# Side-chain replacements in a nanobody against a sulfurtransferase

The target is a sulfurtransferase from Gammaproteobacteria.

Target sequence: MLAELARDEDGFLINRNQWSEGVAEAMALEDGLTLTASHWDIIYFMQAYYDEFNHQPNARLFARAIKKKLGAEKGASIYLYKLFPDGPLKYANKYAGLPIPPSCI

Starting nanobody, numbered sequentially and not by an antibody scheme: QVQLVESGGGLVQAGDSLRLSCAASGRHYIFLRSGWFRQAPGKERERVASIRFMTDSTDYADSVKGRFTISRDNAKRTLYLQMNTLKPEDTAVYYCAAIRSGGLNYWGQGTQVTVSS

The predicted pose of the binder on its target:
């Protein structure tokens, strides 16, 4: 599945049209992560944000926007890092099939 | 999987109010847009109201403006349509619908609303 997809050196999809839930799960598994319903809340949130505003938030705005739309618990740092230990903004965007955020380069 | 289930339809008299609910279940409840559509017998399905997830921006068909209000409760994963001052021409099957990023569309099974004079 992943071998046939164009990906950058950090494993991000180059062509968003190739994204699927299965691709997201395979990318996460490659990184040692199994996506739960809680992960998908954040992944789909990031897709909705990007499609509405056509850019990504920085980490501070990311957490604030999640708090506003999904509730304070889900926007808390401890909650987000438990889901994405290596960086919630970076990896939510990776598994959402979105570009690497500028603040994560 | 996402499942959308409508409720709150029924038979009412002209001038009455009804509140439709659409419950979303499953892990993929966050949508780019959500809305209500309706289909009267022998007619094409038409948009009634929509709401954008991120901005809460709403849009309404001209025939329902000022009478219907769409809203969403994210904690309950529920979309609502408050229908006031109902008219016989509002008689239809009402469908909850949602669009996720990537263009995937989800539809409920529909709930009948019948408005008698």
């Amino acid at each position: 599945m992943l071998a046939e997809l164009a990906r950058d050196e950090d494993g991000f999809l180059i062509n968003r049209n190739q994204w699927s839930e299965g691709v997201a799960e395979a990318m996460a598994l490659e990184d040692g992560l199994t996506l739960t319903a809680s992960h998908w809340d954040i992944i789909y949130f990031m897709q909705a944000y990007y499609d509405e505003f056509n850019h990504q938030p920085n980490a501070r705005l990311f957490a604030r926007a999640i708090k506003k739309k999904l509730g304070a618990e889900k926007g808390a740092s401890i909650y987000l890092y438990k889901l994405f230990p290596d960086g919630p903004l970076k990896y939510a965007n990776k598994y959402a099939g979105l570009p690497i955020p500028p603040s994560c380069i | 999987q996402v499942q959308l289930v409508e409720s709150g339809g029924g038979l009412v008299q002209a001038g009455d109010s009804l509140r439709l609910s659409c419950a979303a279940s499953g892990r993929h409840y966050i949508f780019l847009r959500s809305g209500w559509f309706r289909q009267a017998p022998g007619k094409e399905r038409e948009r009634v109201a929509s709401i954008r997830f991120m901005t809460d921006s709403t849009d309404y068909a001209d025939s329902v403006k000022g009478r219907f209000t769409i809203s969403r409760d994210n904690a309950k994963r529920t979309l609502y349509l408050q229908m006031n001052t109902l008219k016989p021409e509002d008689t239809a099957v009402y469908y909850c619908a949602a669009i996720r990023s990537g263009g995937l569309n989800y539809w409920g099974q529909g709930t009948q609303v019948t408005v008698s004079s």

All structures and binding outcomes here are computed predictions, not measurements.

1. M54S, in CDR2, ranks far lower than the starting design and is dropped. The binder's M54 lies against a largely hydrophobic helical patch made of target F45, A48, Y49, E52 and F53. With serine, the nanobody has no reliably predicted placement. A short, polar side chain is probably unable to cover this surface.

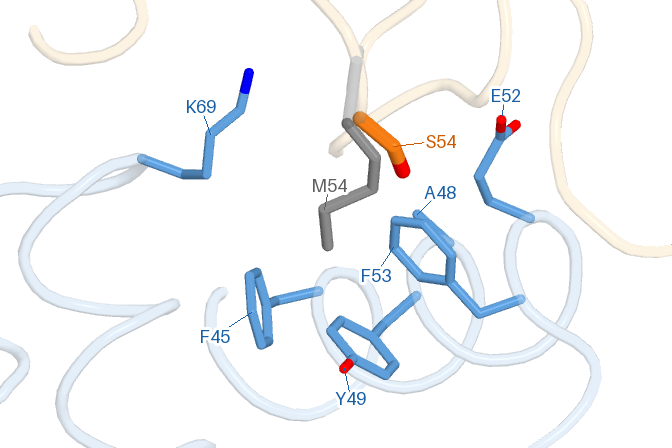
M54S beside target F45, Y49 and F53, with the old side chain gray, the new one orange and target residues blue. Each close-up shows one of several predicted models, with close polar atoms joined by dashes; the text follows the consensus of the predictions, so the two can differ.

2. F53Y, in CDR2, ranks about level with the starting design, which stays in place. Like the binder's phenylalanine, tyrosine rests against target F45, A48 and K69 and makes a backbone hydrogen bond to K69. The shared ring appears to do the work, with the hydroxyl adding little.

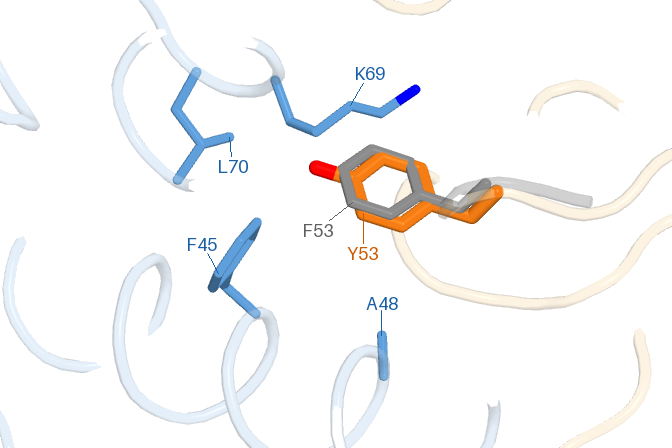
Binder replacement F53Y near target F45, A48, K69 and L70.

3. M54I ranks higher and becomes the best design so far. Isoleucine meets the same target residues as methionine: F45, A48, Y49, E52 and F53. Its branched, less flexible side chain may fit this patch with less loss of freedom. In CDR1, meanwhile, Y29 takes over from H28 against target Y44.

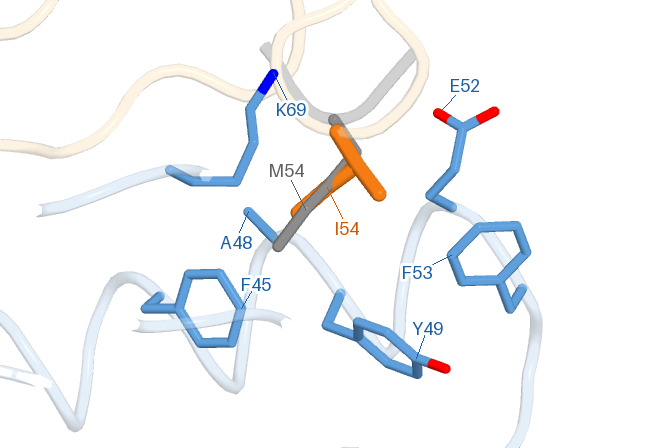
M54I among target F45, A48, Y49, E52 and F53.

4. R27K + I30D + R100H + G102T, spanning CDR1 and CDR3, ranks far lower than the M54I design and is discarded. Beforehand, R27 hydrogen-bonds to target Y44, I30 lies against target D41, Y44, F45 and L70, R100 forms a salt bridge with target E21, and G102 grazes target D51. Afterward, no dependable complex is predicted. Aspartate seems ill suited to a hydrophobic site bordered by acidic D41, and mostly neutral histidine is a poor partner for E21, but neither effect is isolated.

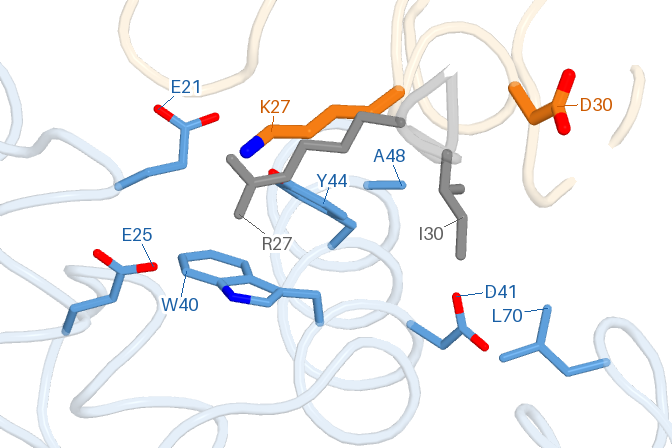
I30D and R27K with target E21, E25, W40, D41, Y44 and L70.

5. With I30H + F53L, the design ranks far lower, and neither replacement is kept. The nanobody's position on the target becomes uncertain. Histidine brings polarity to where I30 meets target D41, Y44, F45 and L70, while leucine removes the ring lying on target F45 and K69. Either change could disturb the packing around F45.

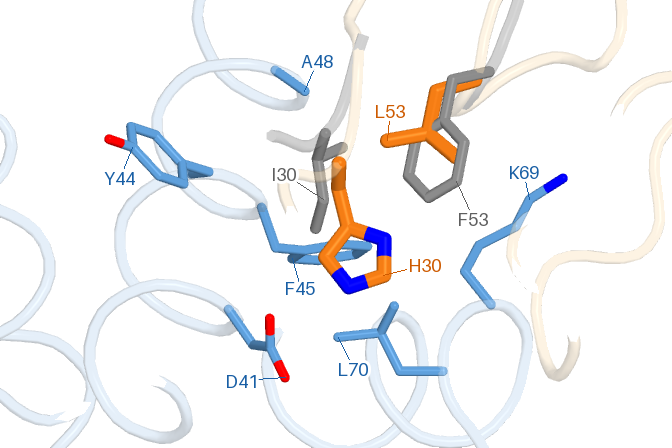
I30H and F53L near target Y44, F45, K69 and L70.

6. H28N + Y29L + F31I + T55S ranks higher, and all four replacements are carried forward. In CDR1, F31 has no consistent contact, whereas I31 settles against target D41, Y44, F45 and L70, a site that I30 vacates. L29 preserves the contact with target Y44, joined by binder R27 and L32, and position 28 remains peripheral. In CDR2, S55 hydrogen-bonds to target E52 where threonine leaned on target E52 and F53, and R52 gains a salt bridge to target D51. The reseating of CDR1 plausibly helps, although no single replacement can take the credit.

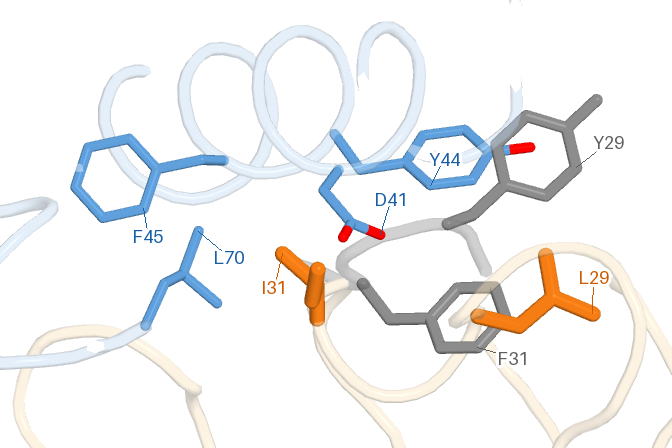
F31I and Y29L beside target D41, Y44, F45 and L70, with the old binder laid onto the new pose.

7. I30F + G103P leaves the ranking essentially unchanged and is not adopted. Neither position holds a lasting contact with the target before or after, although framework N74 loses its hydrogen bond to the backbone of target K69. With I31 occupying its former site, position 30 apparently has room for a larger residue.

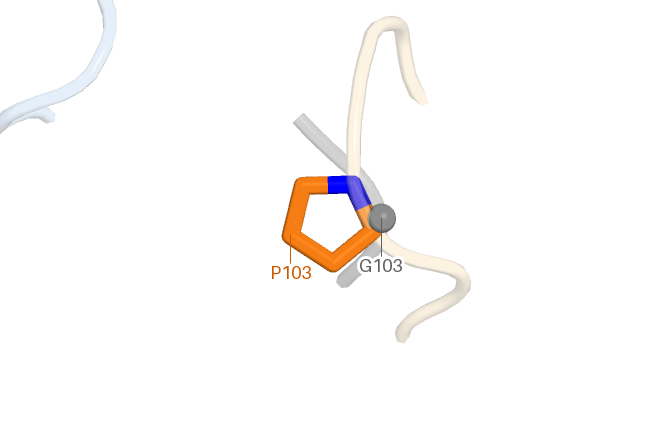
G103P, with no target residue near enough to be drawn.

8. G102N + Y106K, both in CDR3, ranks about the same as the best design so far and is set aside. N102, like glycine, makes no sustained contact. Lysine only brushes target E21, to which Y106 hydrogen-bonds, and R100 leaves target W19. The Y106 hydrogen bond therefore seems dispensable in this setting, and a positive charge near a glutamate does not guarantee a salt bridge.

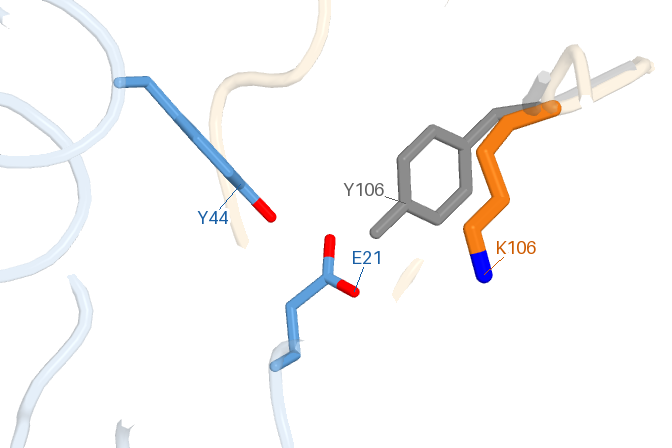
Y106K near target E21 and Y44.

9. G102N + G103P ranks no differently to speak of, so the best design so far stands. Neither glycine engages the target consistently. N102 now skims target R16 and N17, and P103 rests on target W19. Proline often packs well against tryptophan, but the added contact brings no evident predicted benefit.

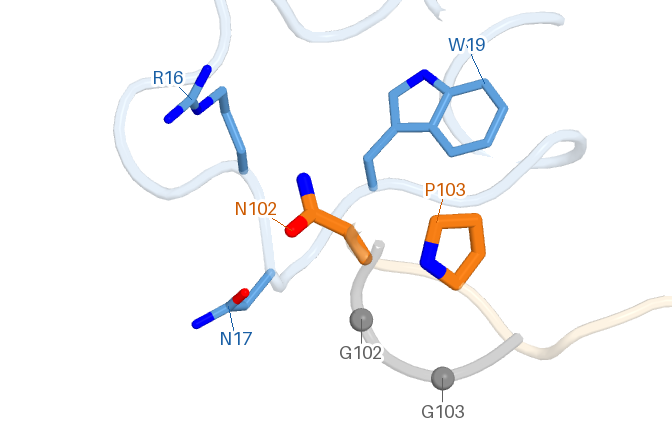
G102N and G103P with target R16, N17 and W19.

10. I31V + F53M ranks far lower and is rejected. Valine gives up the site formed by target D41, Y44, F45 and L70 and just reaches A48. Methionine keeps the backbone hydrogen bonds to target E52 and K69 but lies on A48 instead of F45, K69 and L70. The binder shifts, and R27 loses target E25, W40 and Y44. This variant alone cannot show which replacement drives the movement.

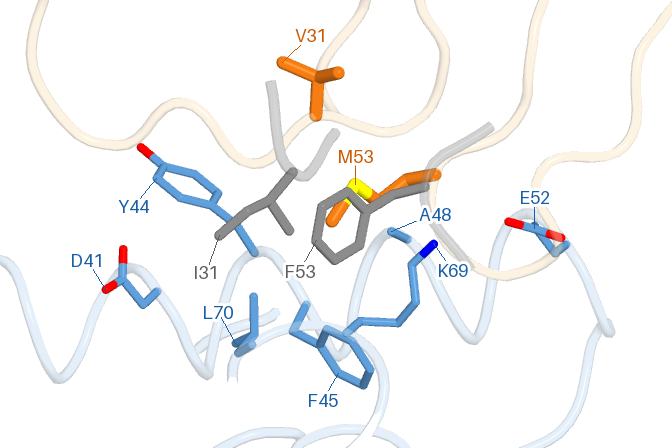
F53M and I31V among target Y44, F45, A48, K69 and L70.

11. G26V + R27Y + I54M + R100K ranks lower and is not retained. Position 26 stays marginal, near target A37. Y27 still covers target W40 and Y44 but lacks arginine's salt bridge to E25, and K100 fails to keep the bridge to target E21. M54 occupies much the same patch as isoleucine, though it reverses an earlier gain. The lost charge pairs and the reversion may both contribute, despite a new hydrogen bond from S101 to target D51.

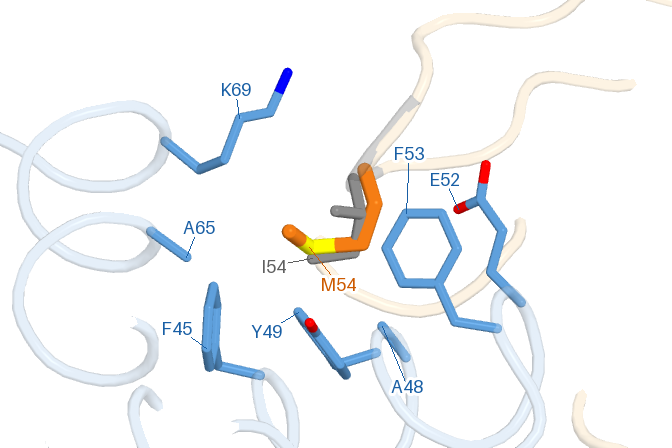
I54M beside target F45, Y49, E52, F53 and K69.

12. G102N alone ranks about even with the best design so far, and glycine stays. Asparagine makes glancing contact with target W19, where glycine has no steady partner, and binder F53 loses its backbone hydrogen bond to target E52. So light a touch probably contributes little.

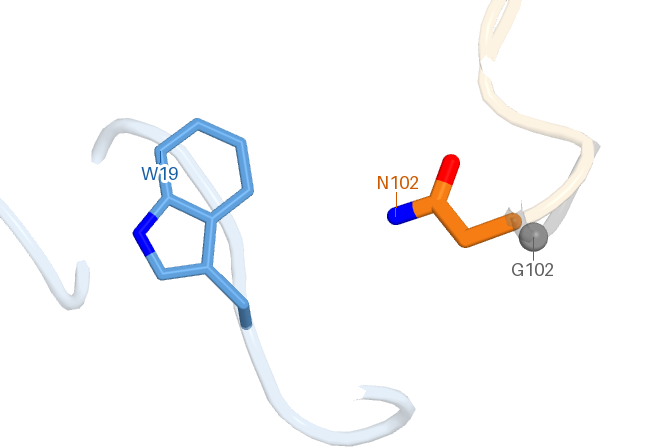
G102N next to target W19.

13. L29I + F53W + R100K + L104A ranks far lower and is dropped. I29 loses target Y44, K100 loses target W19 and E21, and position 104 remains off the interface. W53 reaches target F45, A48 and L70 but gives up the backbone hydrogen bond to E52, while R27 parts from target E25, W40 and Y44. The bulkier ring may unseat the binder, but losses across all three loops prevent assigning a single cause.

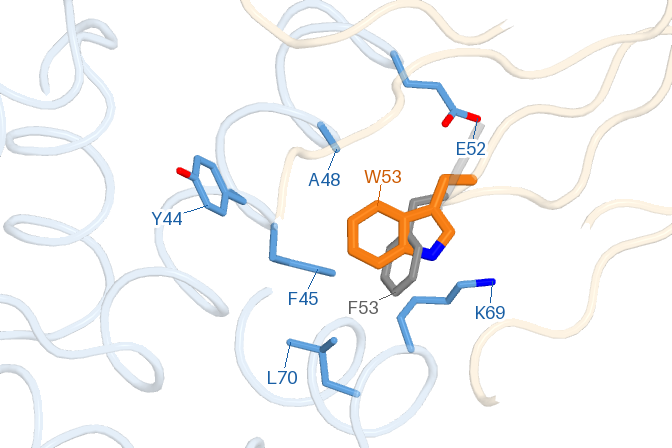
F53W with target F45, A48, E52, K69 and L70.

14. N28Y + S55Y ranks far lower, leaving the best design so far in place. N28 only skirts target D41 and Y44, and S55 hydrogen-bonds to target E52. With tyrosine at both positions, no trustworthy binding arrangement emerges. The large rings may crowd the interface or disrupt the bonding to E52.

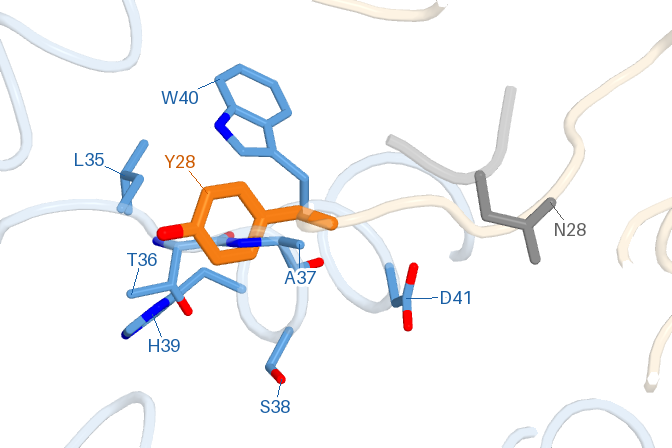
N28Y near target A37, W40 and D41, with the variant laid onto the earlier design's pose.

15. G102N + N105Y, in CDR3, ranks higher and becomes the best design so far. Unlike glycine, N102 hydrogen-bonds to the backbone of target W19, and S101 settles against target W19 and Q47 as R100 leaves W19. Position 105 has no stable target contact before or after, so direct contacts do not explain its role. Since G102N alone is neutral, Y105 may help shape the loop so that asparagine can form its bond.

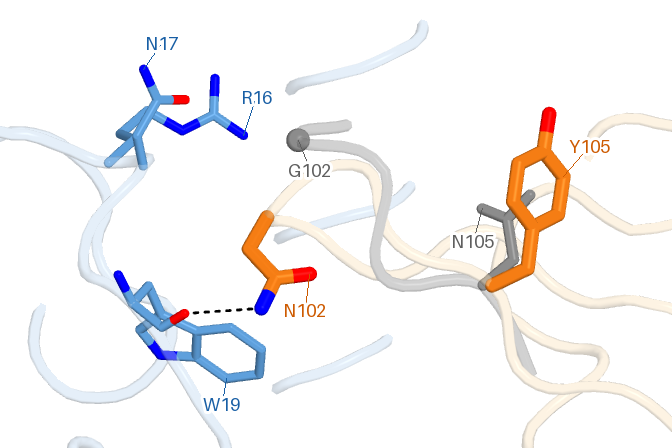
G102N and N105Y with target R16, N17 and W19.

16. R27V + I31R + I54M + Y106M ranks far lower than that design and is discarded. The complex can no longer be predicted with confidence. Valine cannot reproduce the R27 salt bridge to target E25, nor methionine the Y106 hydrogen bond to target E21, and position 54 reverts to a less favored residue. Arginine at 31 also brings a long, charged side chain to the site lined by target Y44, F45 and L70, a plausible but unproven cause.

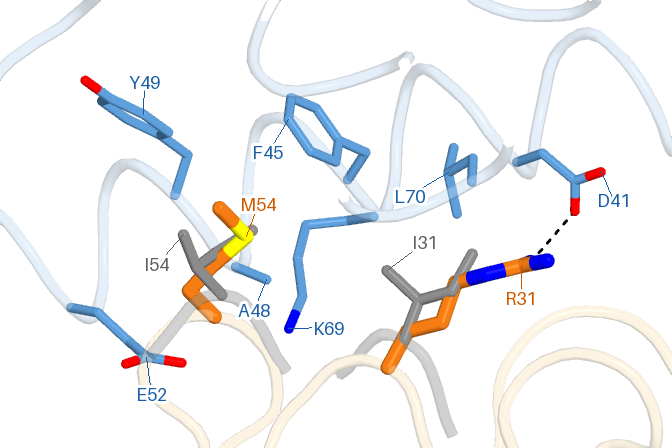
I54M and I31R among target D41, F45, Y49, E52 and L70.

17. With I31F + N102L, the design ranks far lower, and neither replacement survives. F31 meets the same target residues as isoleucine, yet R27 trades target E25, W40 and Y44 for a salt bridge with D41, suggesting that the larger ring rearranges CDR1. L102 loses the hydrogen bond to the backbone of target W19 and merely grazes N17. Either effect could matter.

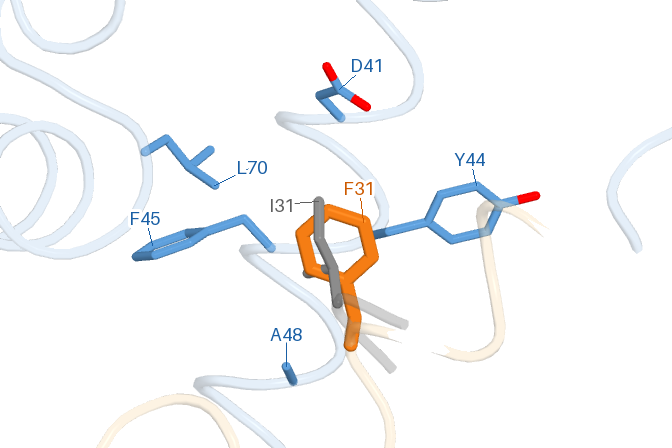
I31F beside target D41, Y44, F45 and L70.

18. I31V alone ranks far lower and is rejected. Valine, only one methylene smaller, leaves target D41, Y44, F45 and L70 for a faint contact with A48. As in variant 10, the binder shifts, I30 moves onto target D41 and Y44, and R27 loses target E25, W40 and Y44. This replacement thus suffices for the disruption without F53M, probably because isoleucine's extra reach holds CDR1 in position.

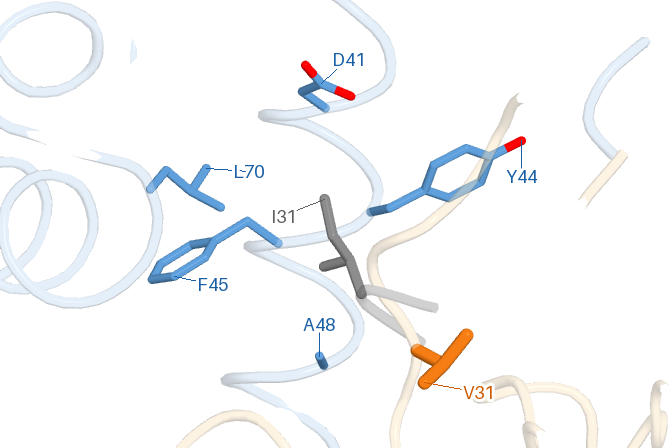
I31V with target D41, Y44, F45, A48 and L70.

The best design overall is variant 15, which carries H28N + Y29L + F31I + M54I + T55S + G102N + N105Y. It ranks far higher than the start, and its interface is predicted with confidence.

Final sequence: QVQLVESGGGLVQAGDSLRLSCAASGRNLIILRSGWFRQAPGKERERVASIRFISDSTDYADSVKGRFTISRDNAKRTLYLQMNTLKPEDTAVYYCAAIRSNGLYYWGQGTQVTVSS

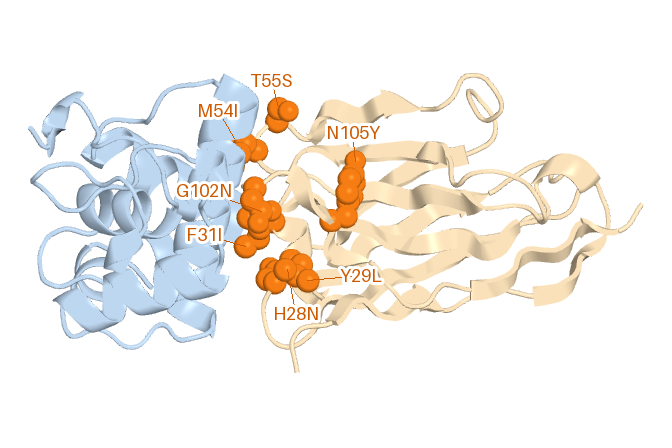
The final complex, with the target pale blue, the binder pale orange and side chains that differ from the start as orange spheres.

Against this target, the predictions favor closely fitted hydrophobic side chains along the helix bearing Y44 and F45. The clearest preferences are isoleucine at binder position 31, against target D41, Y44, F45 and L70, and isoleucine at 54, against target F45, A48, Y49, E52 and F53. Binder position 53 suits phenylalanine, with tyrosine tolerated in the starting design, while L29 and L32 cover target Y44.

Around this core, the favored design pairs binder R27 with target E25, R100 with E21, R33 and R52 with D51, and D56 with K69. Small polar residues supply hydrogen bonds: S55 to target E52, and N102, when accompanied by Y105, to the backbone of target W19.

The predictions most directly disfavor shrinking the core residues, to valine at 31 or serine at 54. On the weaker evidence of combined replacements, they also disfavor charge or extra bulk at 31, leucine, methionine or tryptophan at 53, large rings at 28 and 55, and loss of the arginines at 27 and 100.